User: Which surface does this minibinder cover on its target, an SprT-like domain-containing protein from Endozoicomonadaceae?

Target: MSSDLHQIQQRVIELYALAEQLLQRSFRKPYLRLDLKGETAGQAWIEKRQLRFNPVLLKENREHFLKQTVAHEVAHLLAYDIHGSRIRAHGREWQSIMTDVFQLPADRCHSYDTHRSGRRQWLYQCRCEGKTIALGTTRHNRYHKGTVYLCTTCKAPLKYYGRVQADSEET

Starting binder: MAKLTASEKRMARRIMRRVRRENGLPPDFDEEDFQVALRGLRHLKRMPPNPSREQQERLLRRVARLLAESEKQQAAQEQ

The two are predicted to dock like this:
């Protein structure tokens, strides 16, 4: 068994032990796979009782991946086991597991993007006093290739200011 | 970070060894598995009210059991 898969397995065990202790019930642990490719960090397959993780993204972001990304996917399985299938994937049920059981930030990112780097934002400035504008990875890359973006308010070109690590994609 | 006392760490080692023996495994365990148990215990201690000795032992038995089950499952998969 790879060292990477072993680390994920130990984290999953830690999270399940905490959940079982705090919620006073047993939960079935999932099968684990380290076989995702592309930009997706993890997937929770409810009916198959399976979590799949991206080994490249794990290697690039080890500490955050083990702490946050693994917990994100485990929380989906727990939320389903506790509340059934009629819940929103990142609704109150999932959020309460992240915050109250795991004591971790609840990421409200939509559906397919659980990778922390996919939530990274690059801040830009315009002429507006004290205003910064966040761009996503696609627009950030295009900026560095020469694309000019304009502030919708003051119409000045955006200038790169810095990078911020964010847990939320919407803001 | 919640500090663990020497007594709490000794208890964790005792329980780890006992549960491993109950599962047909050698009593010795690697440091990574021990850290999983200690992290779980630290997590519980951060939550008010502070855990009773019985609650601490229950968590440690749960962690040890899940680690032992995982070790046995992996051995079966590699055959």
């Amino acid at each position: 068994m790879s060292s990477d898969l072993h680390q994920i397995q130990q984290r999953v065990i830690e999270l399940y032990a905490l959940a079982e202790q705090l919620l006073q019930r047993s939960f079935r642990k999932p099968y684990l796979r380290l076989d995702l490719k592309g930009e997706t960090a993890g997937q929770a397959w409810i009916e198959k009782r399976q979590l799949r993780f991206n080994p490249v993204l794990l290697k690039e972001n080890r500490e955050h991946f083990l702490k946050q990304t693994v917990a994100h996917e485990v929380a989906h399985l727990l939320a389903y086991d506790i509340h059934g299938s009629r819940i929103r994937a990142h609704g109150r049920e999932w959020q309460s597991i992240m915050t109250d059981v795991f004591q971790l930030p609840a990421d409200r990112c939509h559906s397919y993007d659980t990778h922390r780097s996919g939530r990274r934002q690059w801040l830009y400035q315009c002429r507006c006093e004290g205003k910064t504008i966040a761009l996503g990875t696609t627009r950030h890359n295009r900026y560095h290739k020469g694309t000019v973006y304009l502030c919708t308010t003051c119409k000045a070109p955006l200038k790169y200011y810095g990078r911020v690590q964010a847990d939320s994609e919407e803001t | 970070m919640a500090k663990l006392t020497a007594s709490e760490k000794r208890m964790a080692r005792r329980i780890m060894r006992r549960v491993r023996r109950e599962n047909g495994l050698p009593p010795d365990f690697d440091e990574e598995d021990f850290q999983v148990a200690l992290r779980g215990l630290r997590h519980l201690k951060r939550m008010p009210p502070n855990p009773s000795r019985e609650q601490q032992e229950r968590l440690l038995r749960r962690v040890a059991r899940l680690l032992a089950e995982s070790e046995k499952q992996q051995a079966a998969q590699e055959q």

Advisor: Its second and third helices cover the target's first helix, roughly His6 to Leu22, and reach loops around target Lys29 and Gln103. All structures and outcomes here are computed, and none has been measured experimentally.

User: Up, down or flat: binding after the binder mutations Val36→Ser, Arg46→Pro and Leu59→Phe?

Advisor: Predicted sharply down. Val36 lies against target Gln10 and Glu14, Leu59 against target Ala17, Leu18 and Gln21, and Arg46 grazes target Gln103. The variant has no reliable pose. Disturbed packing or proline's disruption of helix 2 could be responsible.

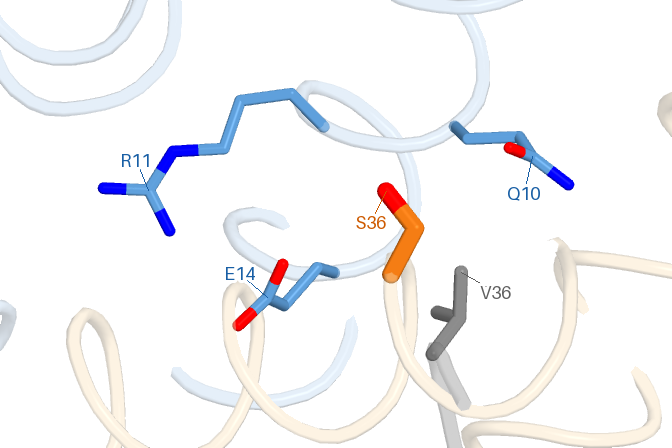
Val36→Ser overlaid on the earlier pose, with the old side chain gray, the new one orange, and target Gln10, Arg11 and Glu14 blue. Only one of the repeated predictions is pictured each time, with dashes for its possible hydrogen bonds; the text counts only contacts that most of the models share.

User: Say whether Glu32→Ser raises binding.

Advisor: It does in the prediction, and this becomes the running best. Glutamate hydrogen-bonds to target His6, whereas serine bonds to target Gln10. A short, neutral side chain may fit this polar patch better.

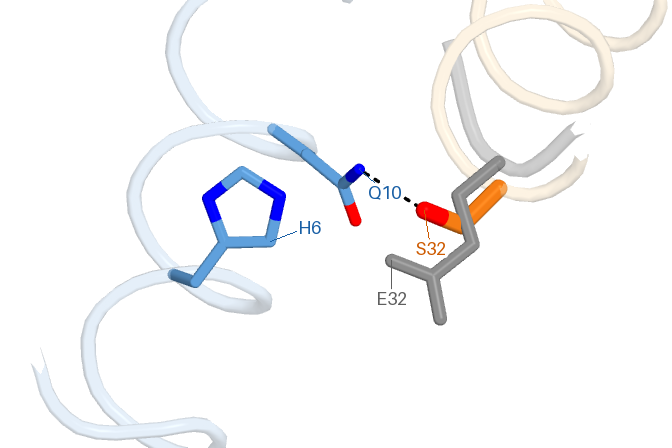
Glu32→Ser beside target His6 and Gln10.

User: Would you expect Asp33→Ala, Arg39→Tyr and Gln74→Leu to help the binder engage?

Advisor: No, they are expected to hinder it severely, leaving its placement uncertain. They remove Asp33's hydrogen bond to target Gln10 and Arg39's salt bridge to target Glu14, and alter the side chain touching target Met1. The polar losses are plausible causes.

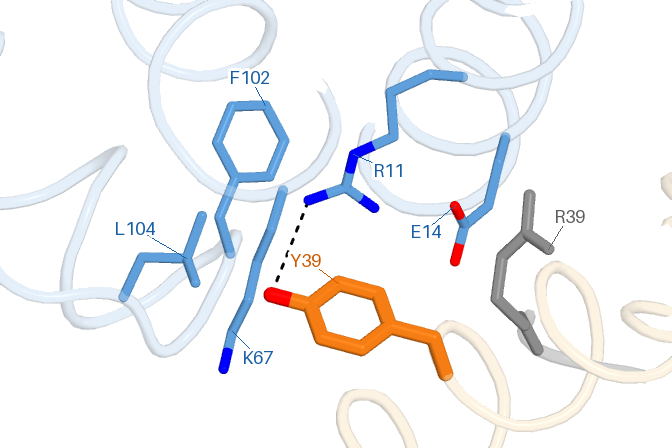
Arg39→Tyr with target Arg11, Glu14 and Phe102.

User: Assume Asp33→Tyr, Leu44→Glu and Leu59→Met are introduced. Is binding predicted to drop?

Advisor: Yes, it is predicted to drop steeply. Tyr33 touches target Gln10 without aspartate's hydrogen bond, while Met59 keeps leucine's neighbors. Glu44 gains a hydrogen bond to target Gln21, but its charge may be unwelcome near target Leu18 and Leu22.

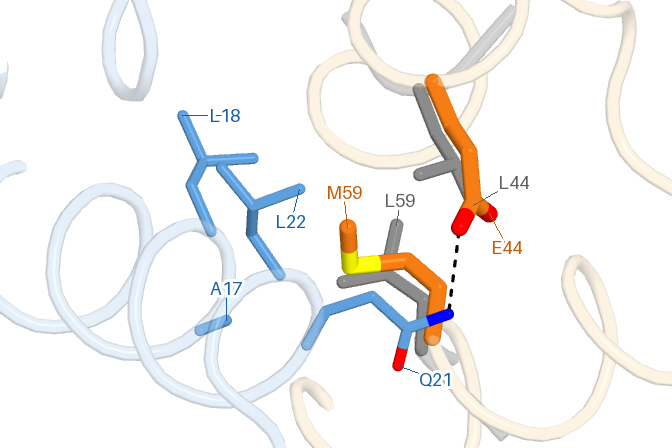
Leu59→Met and Leu44→Glu with target Ala17, Leu18, Gln21 and Leu22.

User: Would Leu44→Met, Gln55→Phe and Leu59→Val likely compromise the binder's hold?

Advisor: Yes, the predicted hold is far weaker, with no dependable pose. All three original residues sit around target Gln21, which Gln55 hydrogen-bonds through its backbone. Reshaping this cluster may spoil the fit, particularly as valine is shorter than leucine and less suited to helices.

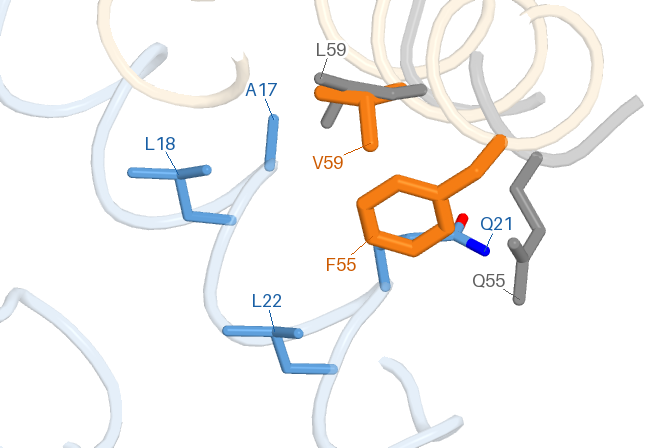
Leu59→Val and Gln55→Phe with target Ala17, Leu18, Gln21 and Leu22.

User: For Ser32→Arg, Val63→Ala and Leu66→Val, indicate the direction of any change in binding.

Advisor: Far downward, as modeled. In the running best, Ser32 bonds to target Gln10, Val63 touches target Ala17, and Leu66 covers target Ile13, Ala17 and Lys29. The new contacts are uncertain, but shrinking two nonpolar side chains could leave gaps, and arginine could crowd the polar patch.

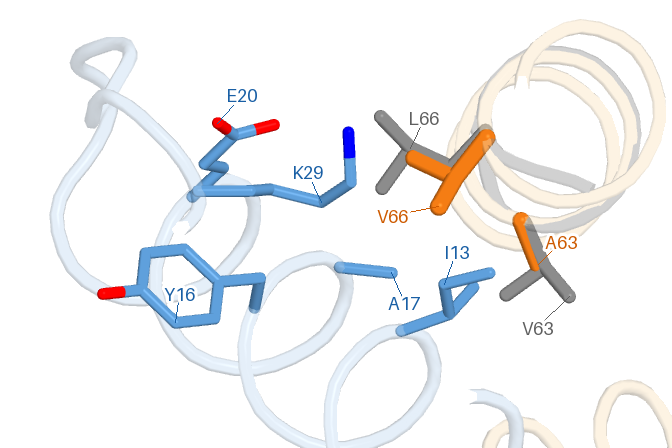
Leu66→Val and Val63→Ala overlaid on the earlier pose, near target Ile13, Ala17 and Lys29.

User: Up, down or flat after Arg46→Lys?

Advisor: Predicted about flat, so Arg46 stays. Either side chain only brushes target Gln103, and exchanging positive residues at the rim probably changes little.

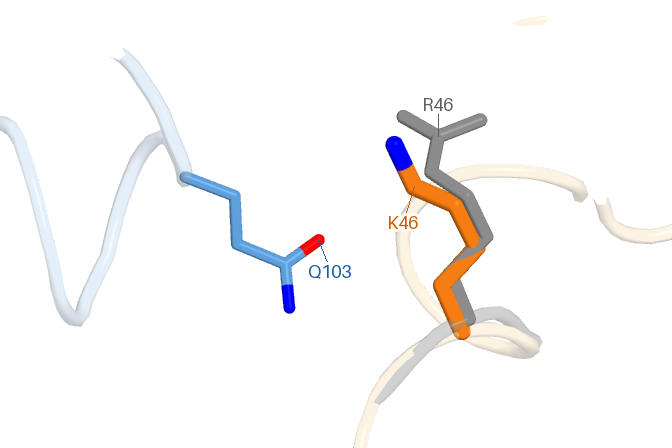
Arg46→Lys beside target Gln103.

User: Does Leu66→Arg raise binding?

Advisor: It doesn't; predicted binding falls greatly, and no convincing pose emerges. Leucine rests on target Ile13, Ala17 and Lys29. Arginine would probably put a positive charge on a nonpolar patch, next to an already positive lysine.

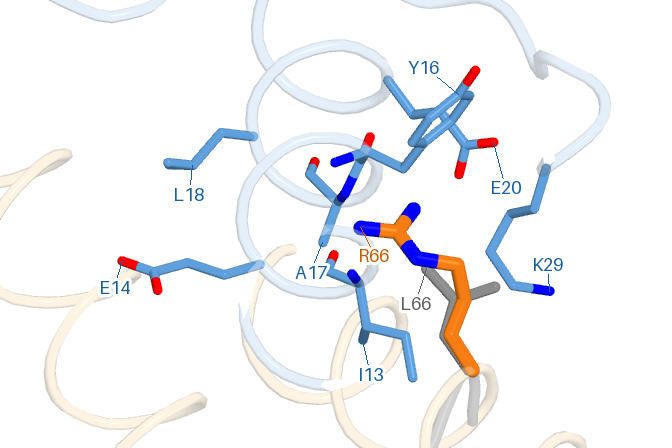
Leu66→Arg overlaid on the earlier pose, near target Ile13, Ala17 and Lys29.

User: Would you expect Val36→Leu to help engagement?

Advisor: No, it is expected to hinder it badly. Valine nestles against target Gln10 and Glu14, while the leucine variant cannot be placed reliably. Both residues are nonpolar, which suggests that size and shape matter here.

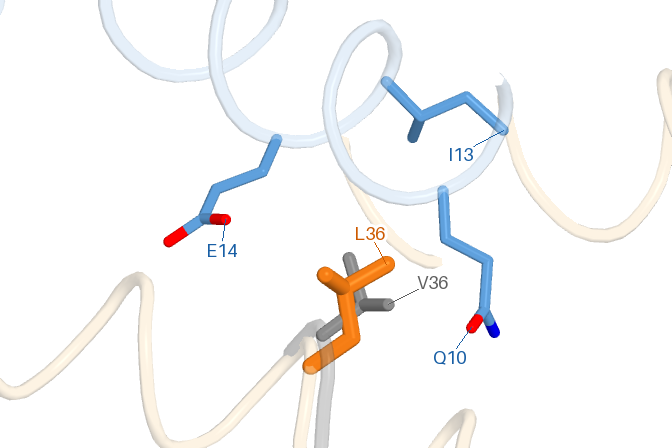
Val36→Leu with target Gln10, Ile13 and Glu14.

User: Assume Leu67→Met, Ser70→Tyr and Gln74→Trp are introduced. Is binding predicted to drop?

Advisor: No, it's predicted to rise, and all three join Ser32 in the running best. Met67 keeps leucine's contact with target Ile13. Tyr70 trades serine's hydrogen bond to target Gln9 for one to the backbone of target Pro30, and spreads over target Gln9, Ile13, Lys29 and Leu32. Trp74 still touches target Met1, adds target Leu5 and bonds to target Gln9. The rings plausibly bury more surface while supplying hydrogen bonds, though no mutation can be credited alone.

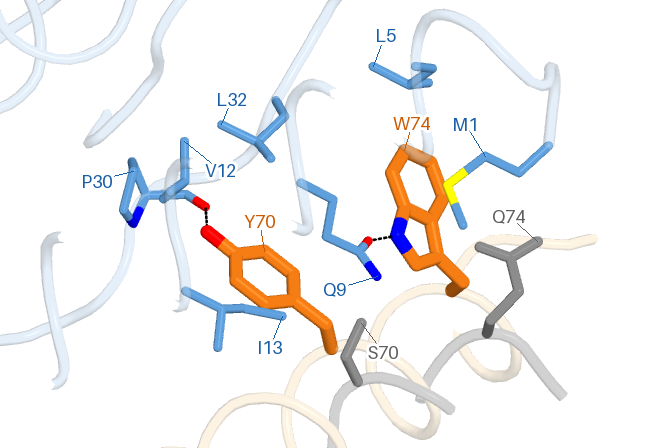
Ser70→Tyr and Gln74→Trp with target Met1, Leu5, Gln9, Ile13, Pro30 and Leu32.

User: Would Arg62→Met, Leu66→Phe and Gln73→Phe likely compromise the hold?

Advisor: Yes, the modeled hold weakens. Met62 gives up arginine's salt bridge to target Glu20 and hydrogen bond to target Gln21. Phe73 stays against target Tyr31 but loses the bond to target Lys29. Phe66 adds contact with target Glu20, which apparently fails to compensate.

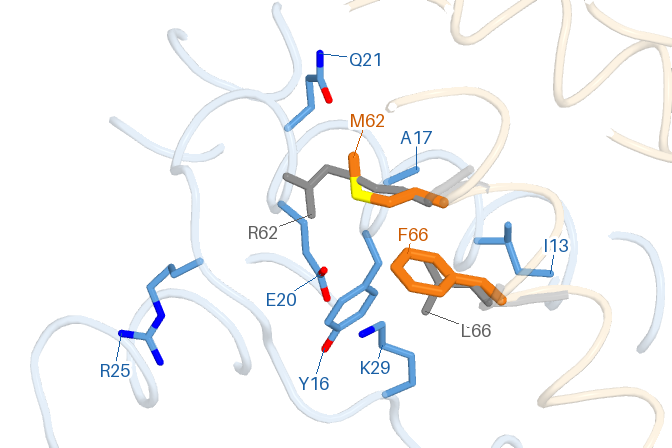
Leu66→Phe and Arg62→Met with target Ile13, Tyr16, Glu20 and Gln21.

User: For His43→Tyr, Arg58→Glu and Tyr70→Phe, which way does binding move, if at all?

Advisor: Downward, by prediction. Tyr43 retains target Leu18 but loses histidine's contacts with target Val101, Phe102 and Gln103. Phe70 lacks the hydroxyl for bonding to target Pro30. These losses may outweigh Glu58's new hydrogen bonds to target Gln21 and Gln24.

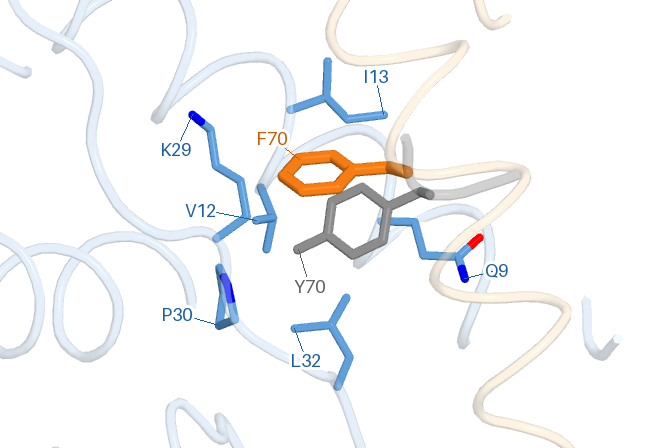
Tyr70→Phe with target Val12, Ile13, Lys29 and Pro30.

User: Up, down or flat after Leu44→Gly?

Advisor: Predicted far down. Leucine only skims target Gln21 and Leu22, and glycine makes no lasting contact, so direct packing hardly explains such a loss. Glycine may loosen helix 2 or its support of nearby residues: binder His43 loses target Val101 and Phe102, and binder Gln55 loses its bond to target Gln21.

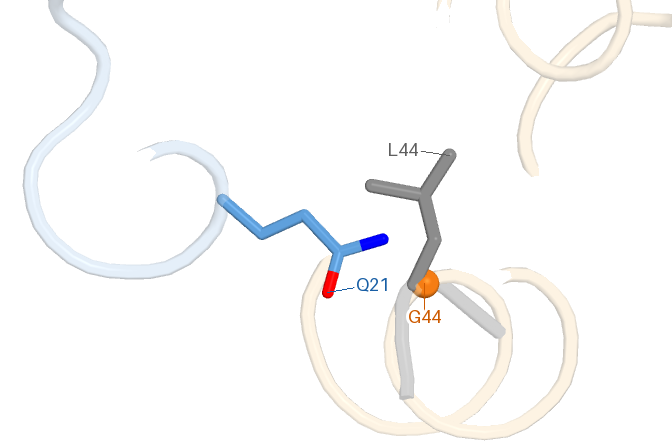
Leu44→Gly near target Gln21, with the old binder overlaid on the new pose.

User: Say whether Val36→Leu, Trp74→Tyr and Gln77→Trp raise binding.

Advisor: They don't; computed binding is much lower. Leu36 additionally reaches target Ile13, Tyr74 bonds to the backbone of target Met1 and Ser2 instead of to target Gln9, and Trp77 newly meets target Leu5 and Tyr31. These contacts don't explain the decline, but Val36→Leu is a suspect, having fared poorly alone.

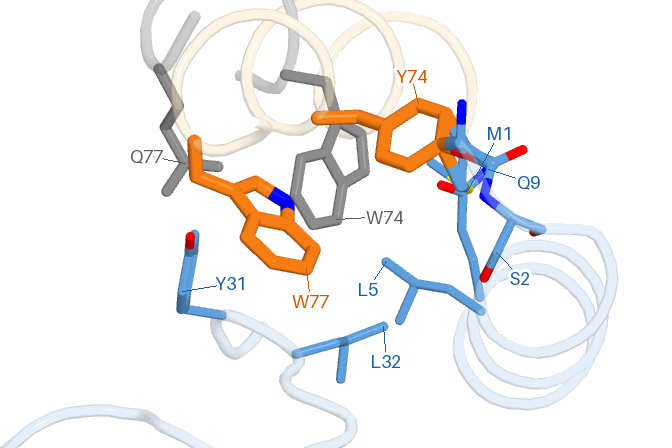
Trp74→Tyr and Gln77→Trp with target Met1, Ser2, Leu5, Gln9 and Tyr31.

User: Would you expect Arg39→Phe, Arg46→Glu and Arg58→Glu to help engagement?

Advisor: No, they are predicted to hinder it. Phe39 leans on target Glu14 and Leu18 but forfeits the salt bridge. Neither new glutamate keeps arginine's faint contact, and binder His43 loses contacts with target Val101 through Gln103. A more negative binder may also be less suited to target Glu14 and Glu20.

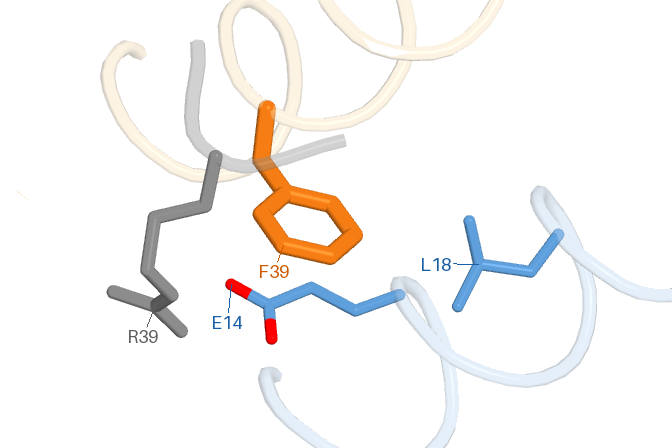
Arg39→Phe beside target Glu14 and Leu18.

User: Which design is best overall?

Advisor: The one carrying Glu32→Ser, Leu67→Met, Ser70→Tyr and Gln74→Trp. It is predicted to bind far better than the start, with a confidently modeled interface.

Final binder: MAKLTASEKRMARRIMRRVRRENGLPPDFDESDFQVALRGLRHLKRMPPNPSREQQERLLRRVARLMAEYEKQWAAQEQ

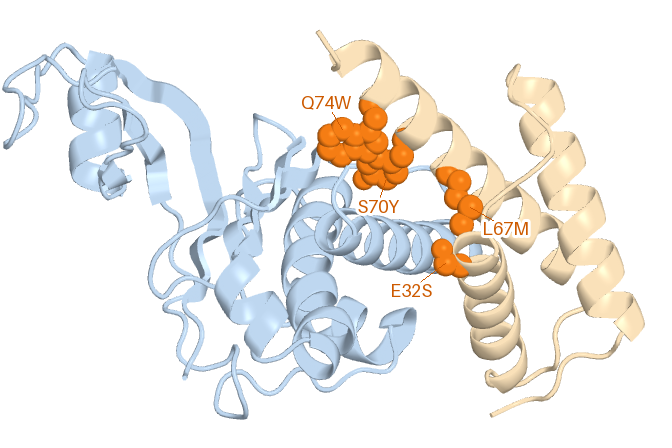
The final complex, with the target pale blue, the binder pale orange and side chains that differ from the start as orange spheres.

User: What does this target want from a binder?

Advisor: The predictions favor a nonpolar center, with binder Leu59, Val63, Leu66 and Met67 covering target Ile13, Ala17 and Leu18. Beside it, they favor aromatics that can hydrogen-bond, Tyr70 and Trp74, reaching target Pro30 and Gln9.

Around that center, they favor matched polar partners: binder Ser32 and Asp33 at target Gln10, Arg39 and Arg62 opposite target Glu14 and Glu20, and His43 against target Val101 through Gln103. Most of these preferences are inferred from combined mutations.

Single mutations give the clearest warnings: avoid arginine at binder position 66, leucine in place of compact Val36, and glycine at 44. Designs that trade salt bridges or hydrogen bonds for purely nonpolar side chains also fare worse in the predictions, even when they gain contacts.